Recognition of a DUF1637 domain-containing protein by an antibody Fv

The target was a DUF1637 domain-containing protein from Peptoniphilaceae: MIGYVGSMPGKVFKEKEFTLVKKVLASGEIIENHNHPGFTVLVTIVKGEIKVLLNDEEDRDFEPGKVLKFDGENFISIEAIKDSEFFVTLIKKNE

The starting binder was an antibody Fv: VH: EVQLVESGGGLVQPKGSLKLSCAASGFTFSSYFMNWVRQAPGKGLEWVARILDDDDDYVTYYADSVKDRFTISRDDSQSMLYLQMNNLKTEDTAMYYCVRANKSYWGQGTSVTVSS VL: DIQMTQSPASLSASVGETVTITCRASGNVYRYLAWFQQKQGKSPQLLVYNANRLNDGVPSRFSGSGSGTQYSLKINSLQPEDFGSYYCQHTSSSPYTFGGGTKLEIK

Here is the predicted structure of the unmutated complex.
């Protein structure tokens, strides 16, 4: 099969070099602080609005069409300002 | 109406074992990091263990005081959190709380007494 | 490991007063710090998360502040129901340690 489609919350794709996760949060829900050592992390918002706390940086708001990239050694907390959907892509760093 | 109901506490002798359970309802259990926190009689709060969700491969963390003796685990299909406690010591005597992350919510606790 | 030093250990205050409780971390906790209230005989309840975010249903007389290693919980216009114990906890990295607690007595 060429071209796989995933749409369900959770691990959409899990490959050797990357993992893609779909997150669905209701307004006011949060993902508590955590990190992803050994990965480059992309957070792609496609619906709603999220507020991000990333280590020492000021809180930043993200709306659809934006992507956050950061080194997975850093810690992130995410809060949904509205009902939100976003993808988290974990790209394995060079071994 | 989030609910966390702990069970499995009791009186046990030193070097004994207990398994604590926490039944969760009122939220999508599989989407939350979960913790155990304990409180010895008349003392403050002590974090014991954390388990992440499936998206983060159920990674676990332990306080040094319980490492290699306690095992945190979860069964997302039944919305259950567990704490297997082995080689118990008198200093493990406490009220044990099941705690949901993500704007934390606490159960009522289950009491563990380790005494000869 | 990051240790949390909470002060004061106990505090007496009158209804209507403003009180402040502090937590000092032995290393940077990056505002991944929460405050909890525990009333006698009850489970703890979350007041503040991420240093300054108020949990749903918590009265606006509570506020959190701080960054780096120094954090505070402020209670304006103290009410009789605010009596109890208060704890901070960091979640920056394992172990996720609590402060020693502050017992607040209302006269």
């Amino acid at each position: 099969m060429i071209g796989y489609v995933g749409s369900m919350p959770g691990k959409v794709f899990k490959e050797k070099e990357f993992t893609l996760v779909k997150k669905v949060l209701a307004s006011g829900e949060i993902i508590e602080n955590h990190n992803h050592p050994g990965f480059t992390v992309l957070v792609t918002i496609v619906k709603g609005e999220i507020k991000v706390l990333l280590n020492d940086e000021e809180d930043r708001d993200f709306e659809p069409g934006k992507v956050l990239k950061f080194d997975g050694e850093n810690f992130i907390s995410i809060e949904a300002i509205k009902d939100s959907e976003f993808f988290v892509t974990l790209i394995k760093k060079n071994e | 109406e989030v609910q966390l109901v702990e069970s499995g506490g009791g009186l046990v002798q030193p070097k004994g074992s207990l398994k604590l359970s926490c039944a969760a309802s009122g939220f999508t259990f599989s989407s939350y990091f979960m913790n155990w926190v304990r409180q010895a009689p008349g003392k403050g709060l002590e974090w014991v263990a954390r388990i992440l969700d499936d998206d983060d491969d159920y990674v676990t963390y332990y306080a040094d005081s319980v490492k290699d003796r306690f095992t945190i685990s979860r069964d997302d299909s039944q919305s259950m959190l567990y704490l297997q406690m082995n080689n118990l010591k008198t200093e493990d005597t406490a009220m044990y709380y099941c705690v949901r992350a993500n704007k934390s919510y606490w159960g009522q606790g289950t009491s563990v007494t380790v005494s000869s | 490991d990051i240790q949390m030093t909470q002060s004061p250990a106990s505090l007496s205050a009158s209804v209507g007063e403003t009180v402040t409780i502090t937590c000092r971390a032995s290393g940077n906790v990056y505002r991944y710090l929460a405050w909890f209230q525990q009333k006698q005989g009850k489970s703890p309840q979350l007041l503040v998360y991420n240093a300054n975010r108020l949990n749903d249903g918590v009265p606006s007389r509570f506020s959190g502040s701080g960054s780096g290693t120094q954090y505070s919980l402020k209670i304006n216009s103290l009410q009789p129901e605010d009596f109890g114990s208060y704890y901070c906890q960091h979640t920056s990295s394992s172990p996720y340690t609590f402060g020693g607690g502050t017992k607040l007595e209302i006269k």

The site took in a lysine-rich patch (target K11, K14 and K23), the stretch from G28 to H36, and a surface where L53 and F75 lay among acidic residues. Binder residues are marked heavy or light, unmarked residues belong to the target, and numbering is sequential along each chain rather than by an antibody scheme. Every structure was modelled, and every binding outcome was predicted from those models, not measured. Each variant was made from the best design so far, called the working design, and compared with it.

The first mutation, heavy A101G, removed a methyl group in CDR-H3, where the alanine rested against target E32. Swapping in glycine was predicted to make a stronger binder, and the variant became the working design. The glycine only grazed E32, but the backbone of neighbouring heavy N102 gained a hydrogen bond to it, suggesting that a more flexible loop could settle better.

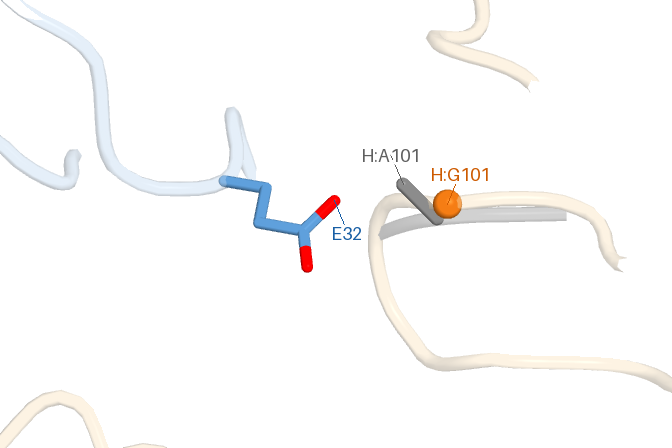
Heavy A101G beside target E32, with the old side chain in gray, the new in orange and the target in blue. Here and below, any dashes link polar atoms that lie close in one sampled model; the description keeps to bonds found in a majority of the models.

Heavy D55N, light R53S and light S93K came together. The aspartate had touched target V21 and paired with K23, the arginine had lain against K51 and paired with E79, and the serine had touched F75. The variant was expected to bind about as tightly and was not kept. Both salt bridges disappeared, as did one from heavy D53 to K23, while the lysine still touched F75. Relief of repulsion between light R53 and K51 may have offset the losses.

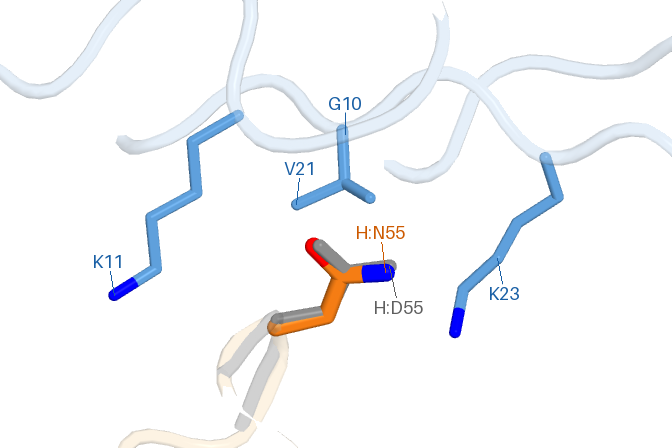
Heavy D55N with target G10, K11, V21 and K23.

Light Y30W, Y32P and S92V replaced a tyrosine lying on target N55 and D56, a tyrosine hydrogen-bonded to the backbone of L53, N55 and F75, and a serine brushing N33 and F75. Together they impaired predicted binding. Tryptophan and valine made new contacts, but proline kept only packing against L53. The lost backbone bonds may have outweighed the gains.

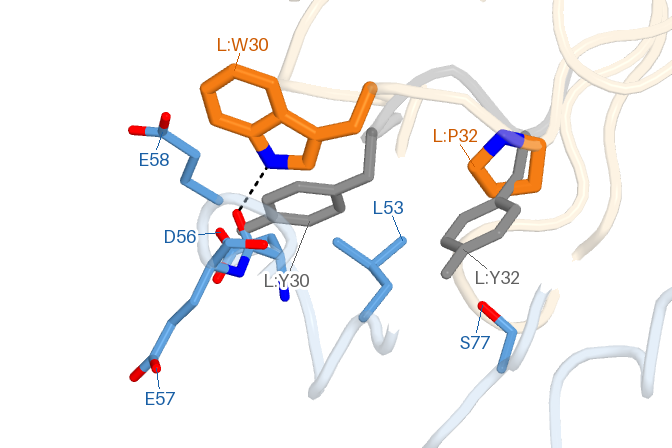
Light Y32P and Y30W with target L53, D56, E57, E58 and S77, the old binder overlaid on the new pose.

Heavy Y32H, D55Q and D57H changed a tyrosine skimming target E29 and two aspartates, one paired with K23 and the other with K11 and K14. The variant was computed to be less able to bind. Heavy H32 had no stable contact, and the salt bridges gave way to hydrogen bonds with K23 and K11, probably poor substitutes for complementary charge.

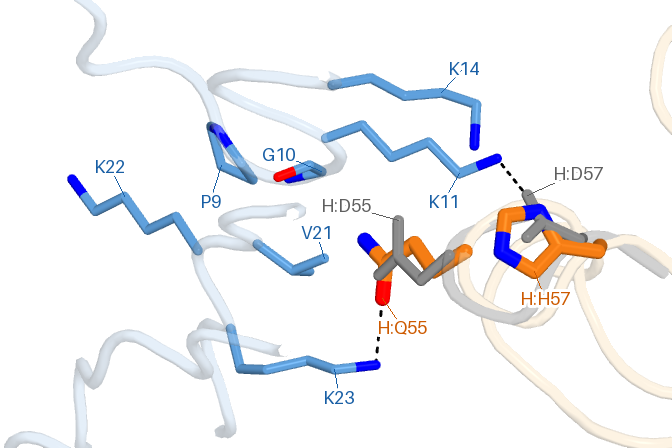
Heavy D55Q and D57H with target G10, K11, K14, V21 and K23.

Light Y30I, R31Q and Y49F altered residues that had touched target N55 and D56, L53, and I30 and E79, respectively. With these in place, modelled binding was weaker than for the working design. Isoleucine kept both partners, glutamine lost L53, and phenylalanine, lacking the hydroxyl that had bonded to E79, kept only I30. The cost could not be assigned to one mutation.

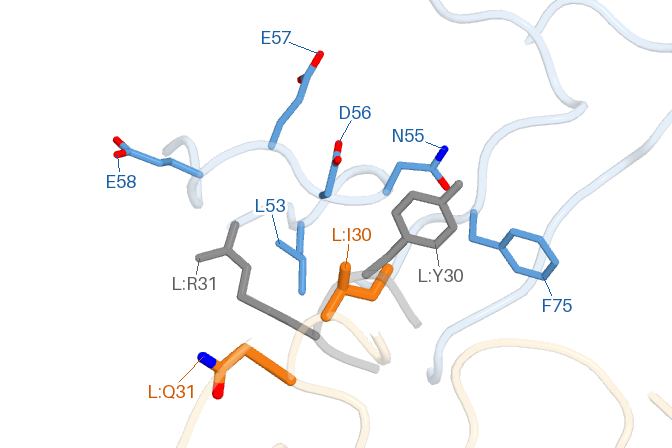
Light Y30I and R31Q with target L53, N55, D56 and E57.

Heavy F33W enlarged a CDR-H1 ring that sat against target E32 and H34. In the prediction, this seemed to hurt binding. Tryptophan touched the same residues, but heavy R50, D53 and D56 lost polar contacts with target N33, K23 and H36, respectively. The bulkier ring probably disturbed the seating of CDR-H2.

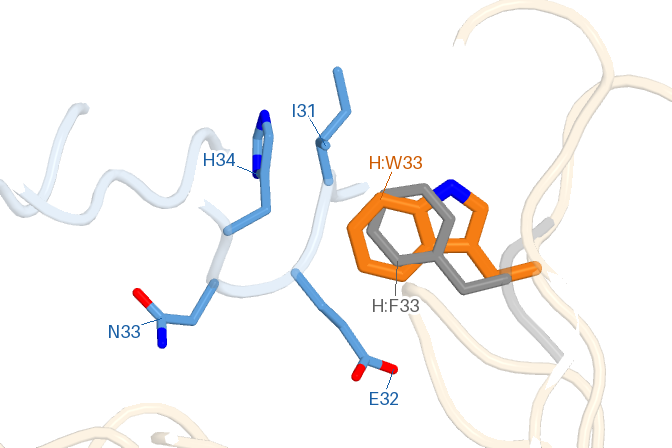
Heavy F33W with target I31, E32, N33 and H34.

Light Y49M and S93Y replaced the framework tyrosine on target I30 and E79 and the CDR-L3 serine on F75. The swap gave a stronger predicted binder, and both mutations entered the working design. Methionine kept only I30, the new tyrosine lay against F75, and CDR-H3 lost hydrogen bonds to E32 and G28. Aromatic packing on F75 was a plausible source of the gain, though it was never tested alone.

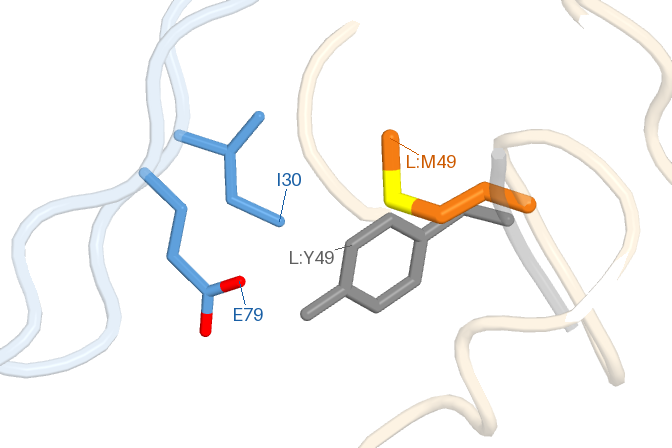
Light Y49M with target I30 and E79.

Heavy Y32M was combined with light R31N and R53K. In the working design, heavy Y32 bonded to target E29, light R31 touched L53 and E57 and paired with D59, and light R53 touched I30 and paired with E79. The variant was expected to bind far less tightly. Methionine made no lasting contact, while asparagine and lysine scarcely reached target D56 and E79. The long arginines probably suited this acidic edge better.

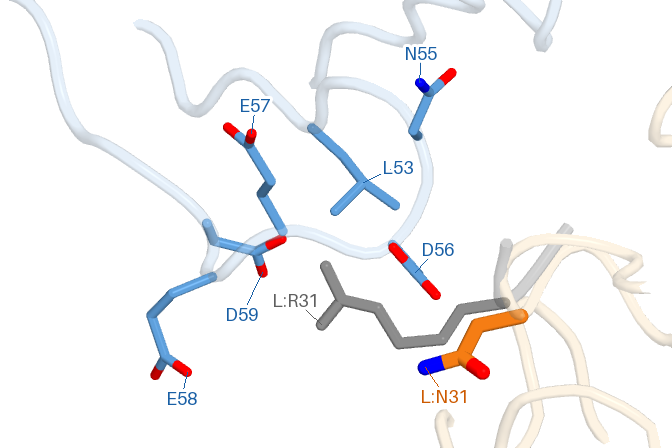
Light R31N with target L53, D56, E57 and D59.

Heavy D54E and light A51S changed an aspartate whose backbone bonded to target K11 and an alanine with no stable target contact. They had essentially no effect on predicted binding, and the working design stood. The serine also stayed clear of the target, and the K11 bond survived, as suited a contact made by the main chain.

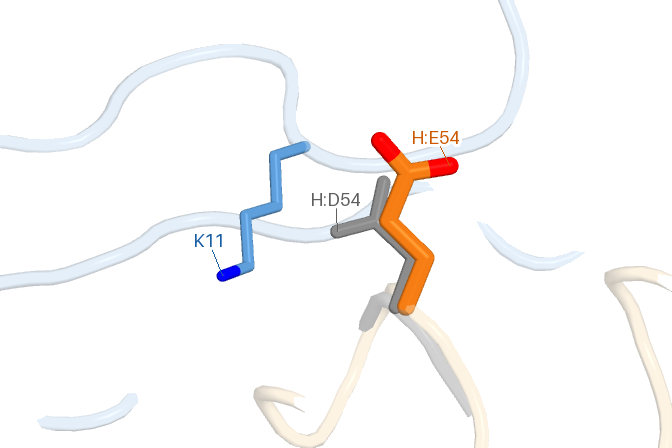
Heavy D54E with target K11.

Light Y30F and Y32M replaced two CDR-L1 tyrosines, the first on target N55 and D56, the second nestled among N33, L53, N55 and F75. The variant was computed to be far less able to bind. Phenylalanine retained N55, methionine retained only N33, and light R31 lost its bridge to D59. Methionine could not reproduce the tyrosine's hydrogen bonds to the target backbone, a likely part of the cost.

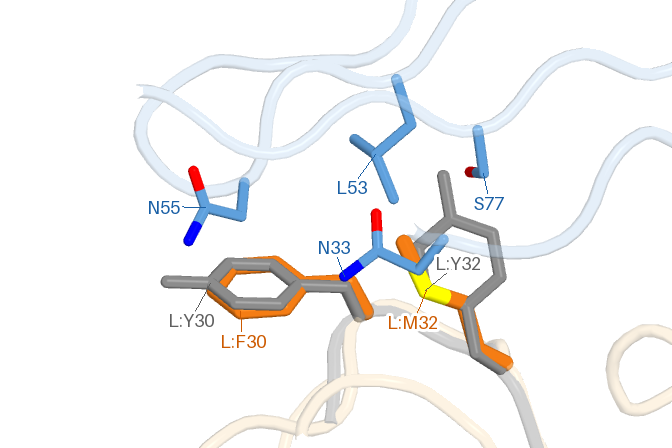
Light Y32M and Y30F with target N33, L53, N55 and S77, the old binder overlaid on the new pose.

Heavy D54E was next joined by heavy S104G and the reversion light M49Y. The aspartate's backbone had held target K11, the serine had no stable contact, and the methionine had touched I30. With all three in place, predicted binding was stronger, and this became the working design. Contacts at the mutated positions were unchanged, but heavy N102 and K103 regained bonds to target E32 and G28, while heavy Y32 and R50 lost their links to target E29 and E32. Since heavy D54E had appeared in a neutral variant, the glycine or the restored tyrosine seemed the likelier cause.

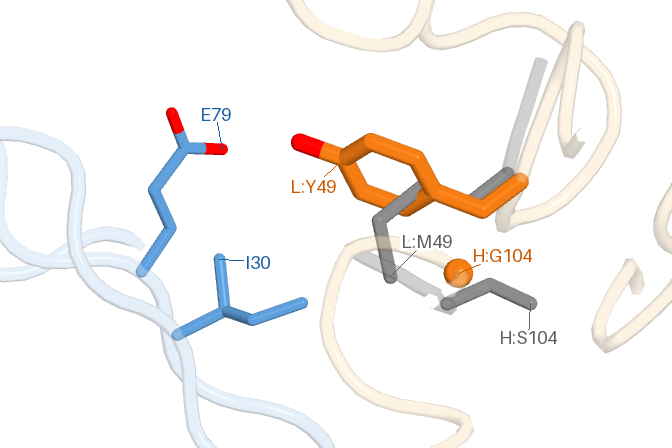
Light M49Y and heavy S104G with target I30 and E79.

Heavy F33M, heavy D55S and light S92D altered the ring on target E32 and H34, the aspartate on V21 and K23, and the serine near N33 and F75. Swapping them in gave a far weaker predicted binder. The complex could not be modelled with confidence, so no contacts were available to explain the loss.

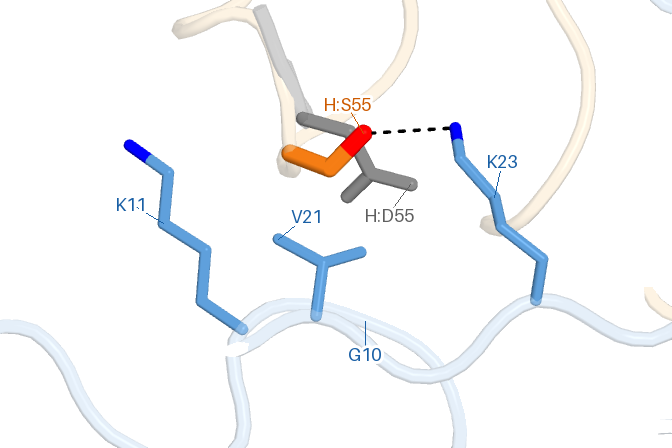
Heavy D55S with target G10, K11, V21 and K23.

Heavy D57Q neutralized the CDR-H2 aspartate that bridged target K11 and K14. The variant was expected to bind far less tightly. Glutamine only brushed K11, and polar contacts recovered elsewhere did not compensate. This single mutation pointed to a need for negative charge between the two lysines.

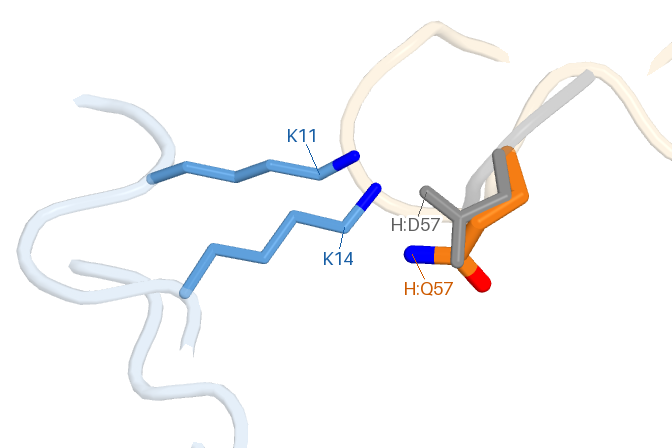
Heavy D57Q with target K11 and K14.

Heavy N102G removed a CDR-H3 asparagine that packed against target I30 and E32 and hydrogen-bonded to both. Its introduction impaired modelled binding. Glycine made only glancing contact with them, and heavy D57 lost its bridge to K14. Unlike the glycines nearby, this one apparently removed a side chain that gripped the target's backbone.

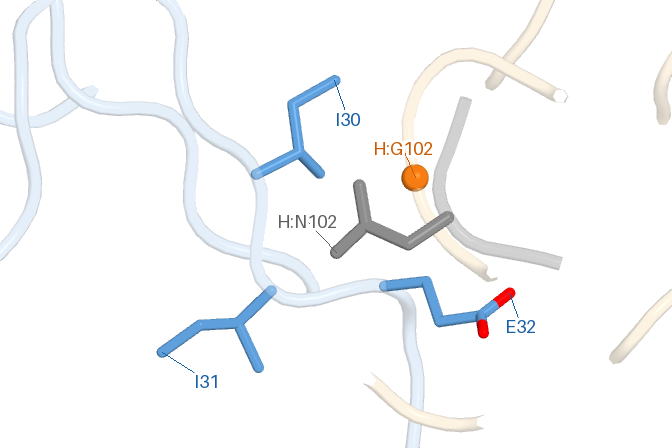
Heavy N102G with target I30, I31 and E32.

Light Y32L replaced the tyrosine that lay on target N33, L53 and F75 and bonded to the backbone of the latter two. The variant was computed to be far less able to bind. Leucine touched only N33, and light N28 and N50 lost bonds to target D56 and S77. As with proline and methionine, hydrophobicity alone seemed no replacement for a ring bearing a hydroxyl.

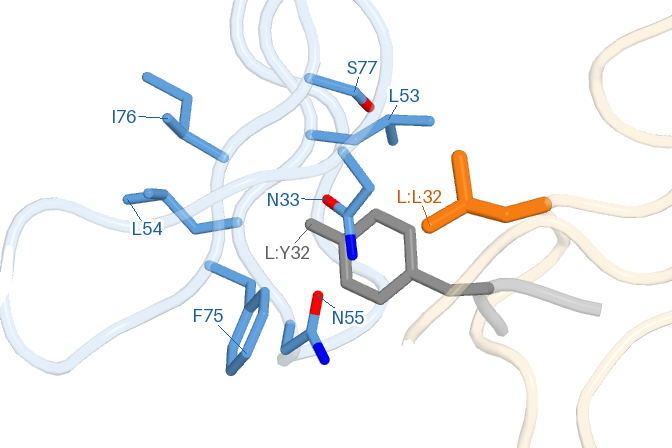
Light Y32L with target N33, L53, N55, F75 and S77.

Heavy D56V and light Y49R changed an aspartate bonded to target H36 and the tyrosine on I30. With both in place, predicted binding was weaker than for the working design. Arginine kept I30 and added a salt bridge to E79, whereas valine hardly reached H34 and H36. Either the lost hydrogen bond or the added charge could have been responsible.

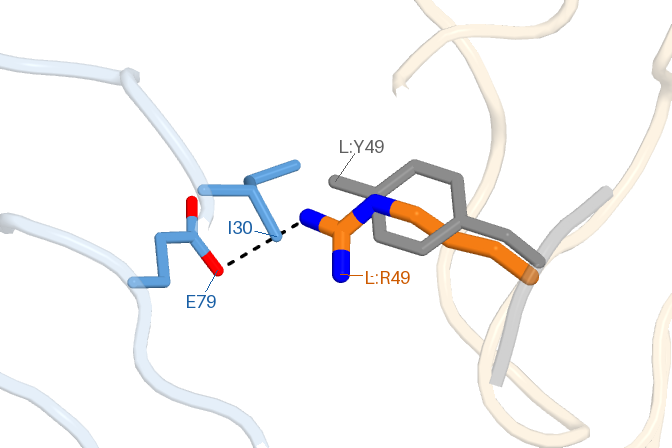
Light Y49R with target I30 and E79.

Light Y49H alone put a smaller, more polar ring in place of the tyrosine on target I30. In the model, this seemed to hurt binding. Histidine kept I30 and gained a hydrogen bond to E79, so the contacts did not explain the result.

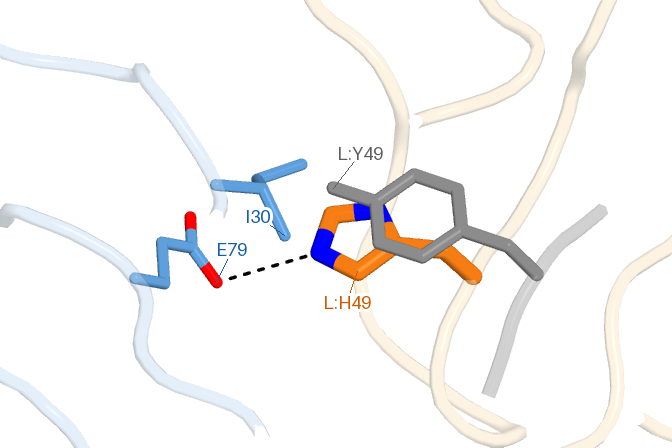
Light Y49H with target I30 and E79.

Heavy N102Y, heavy K103Q and light Y49R replaced the asparagine on target I30 and E32, the lysine bonded to the G28 backbone, and the tyrosine on I30. Together they greatly impaired predicted binding. Both new heavy-chain residues lay against E32 without the former hydrogen bonds, the arginine again paired with E79, and target D59 switched from light R31 to light R53. Packing probably could not replace the hold of CDR-H3 on the target backbone.

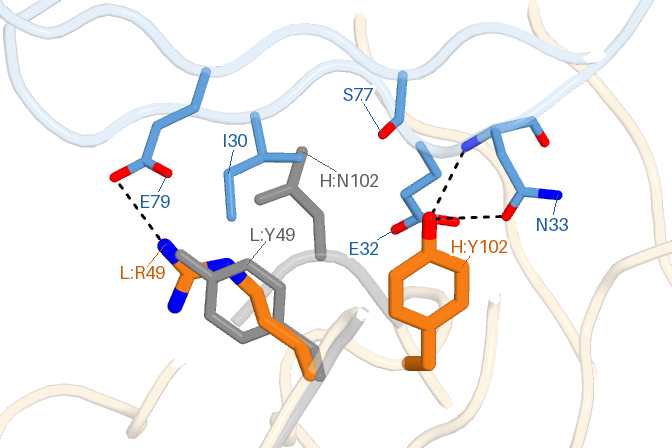
Heavy N102Y and light Y49R with target I30, E32, N33, S77 and E79, the old binder overlaid on the new pose.

The best design carried heavy D54E, A101G and S104G and light S93Y. Its interface was modelled with confidence, and it was predicted to bind far better than the start: VH: EVQLVESGGGLVQPKGSLKLSCAASGFTFSSYFMNWVRQAPGKGLEWVARILDEDDDYVTYYADSVKDRFTISRDDSQSMLYLQMNNLKTEDTAMYYCVRGNKGYWGQGTSVTVSS VL: DIQMTQSPASLSASVGETVTITCRASGNVYRYLAWFQQKQGKSPQLLVYNANRLNDGVPSRFSGSGSGTQYSLKINSLQPEDFGSYYCQHTSYSPYTFGGGTKLEIK

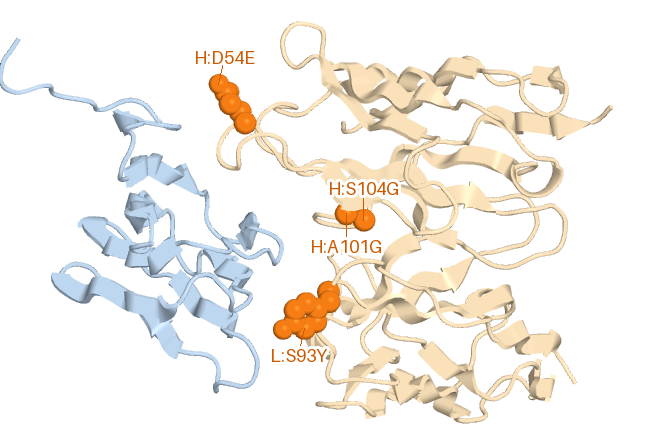
The final complex, with the target in pale blue, the binder in pale orange and the side chains that differ from the start as orange spheres.

The predictions favored a binder that matched the target's charges and hydrogen-bonded to its backbone. Single mutations gave the clearest support to tyrosine at light 32 against target L53 and F75, aspartate at heavy 57 between K11 and K14, asparagine at heavy 102 along I30 and E32, and glycine at heavy 101. They also preferred phenylalanine to tryptophan at heavy 33, and tyrosine to histidine at light 49. Combined mutations gave less certain support to arginines at light 31 and 53 facing target D59 and E79, tyrosine at light 93 on F75, and glycine at heavy 104. The models argued against neutralizing heavy D57, making light Y32 aliphatic, stripping the side chain from heavy N102, or giving up light Y49 for arginine or histidine, whose added bonds to target E79 came only in variants predicted to bind more weakly.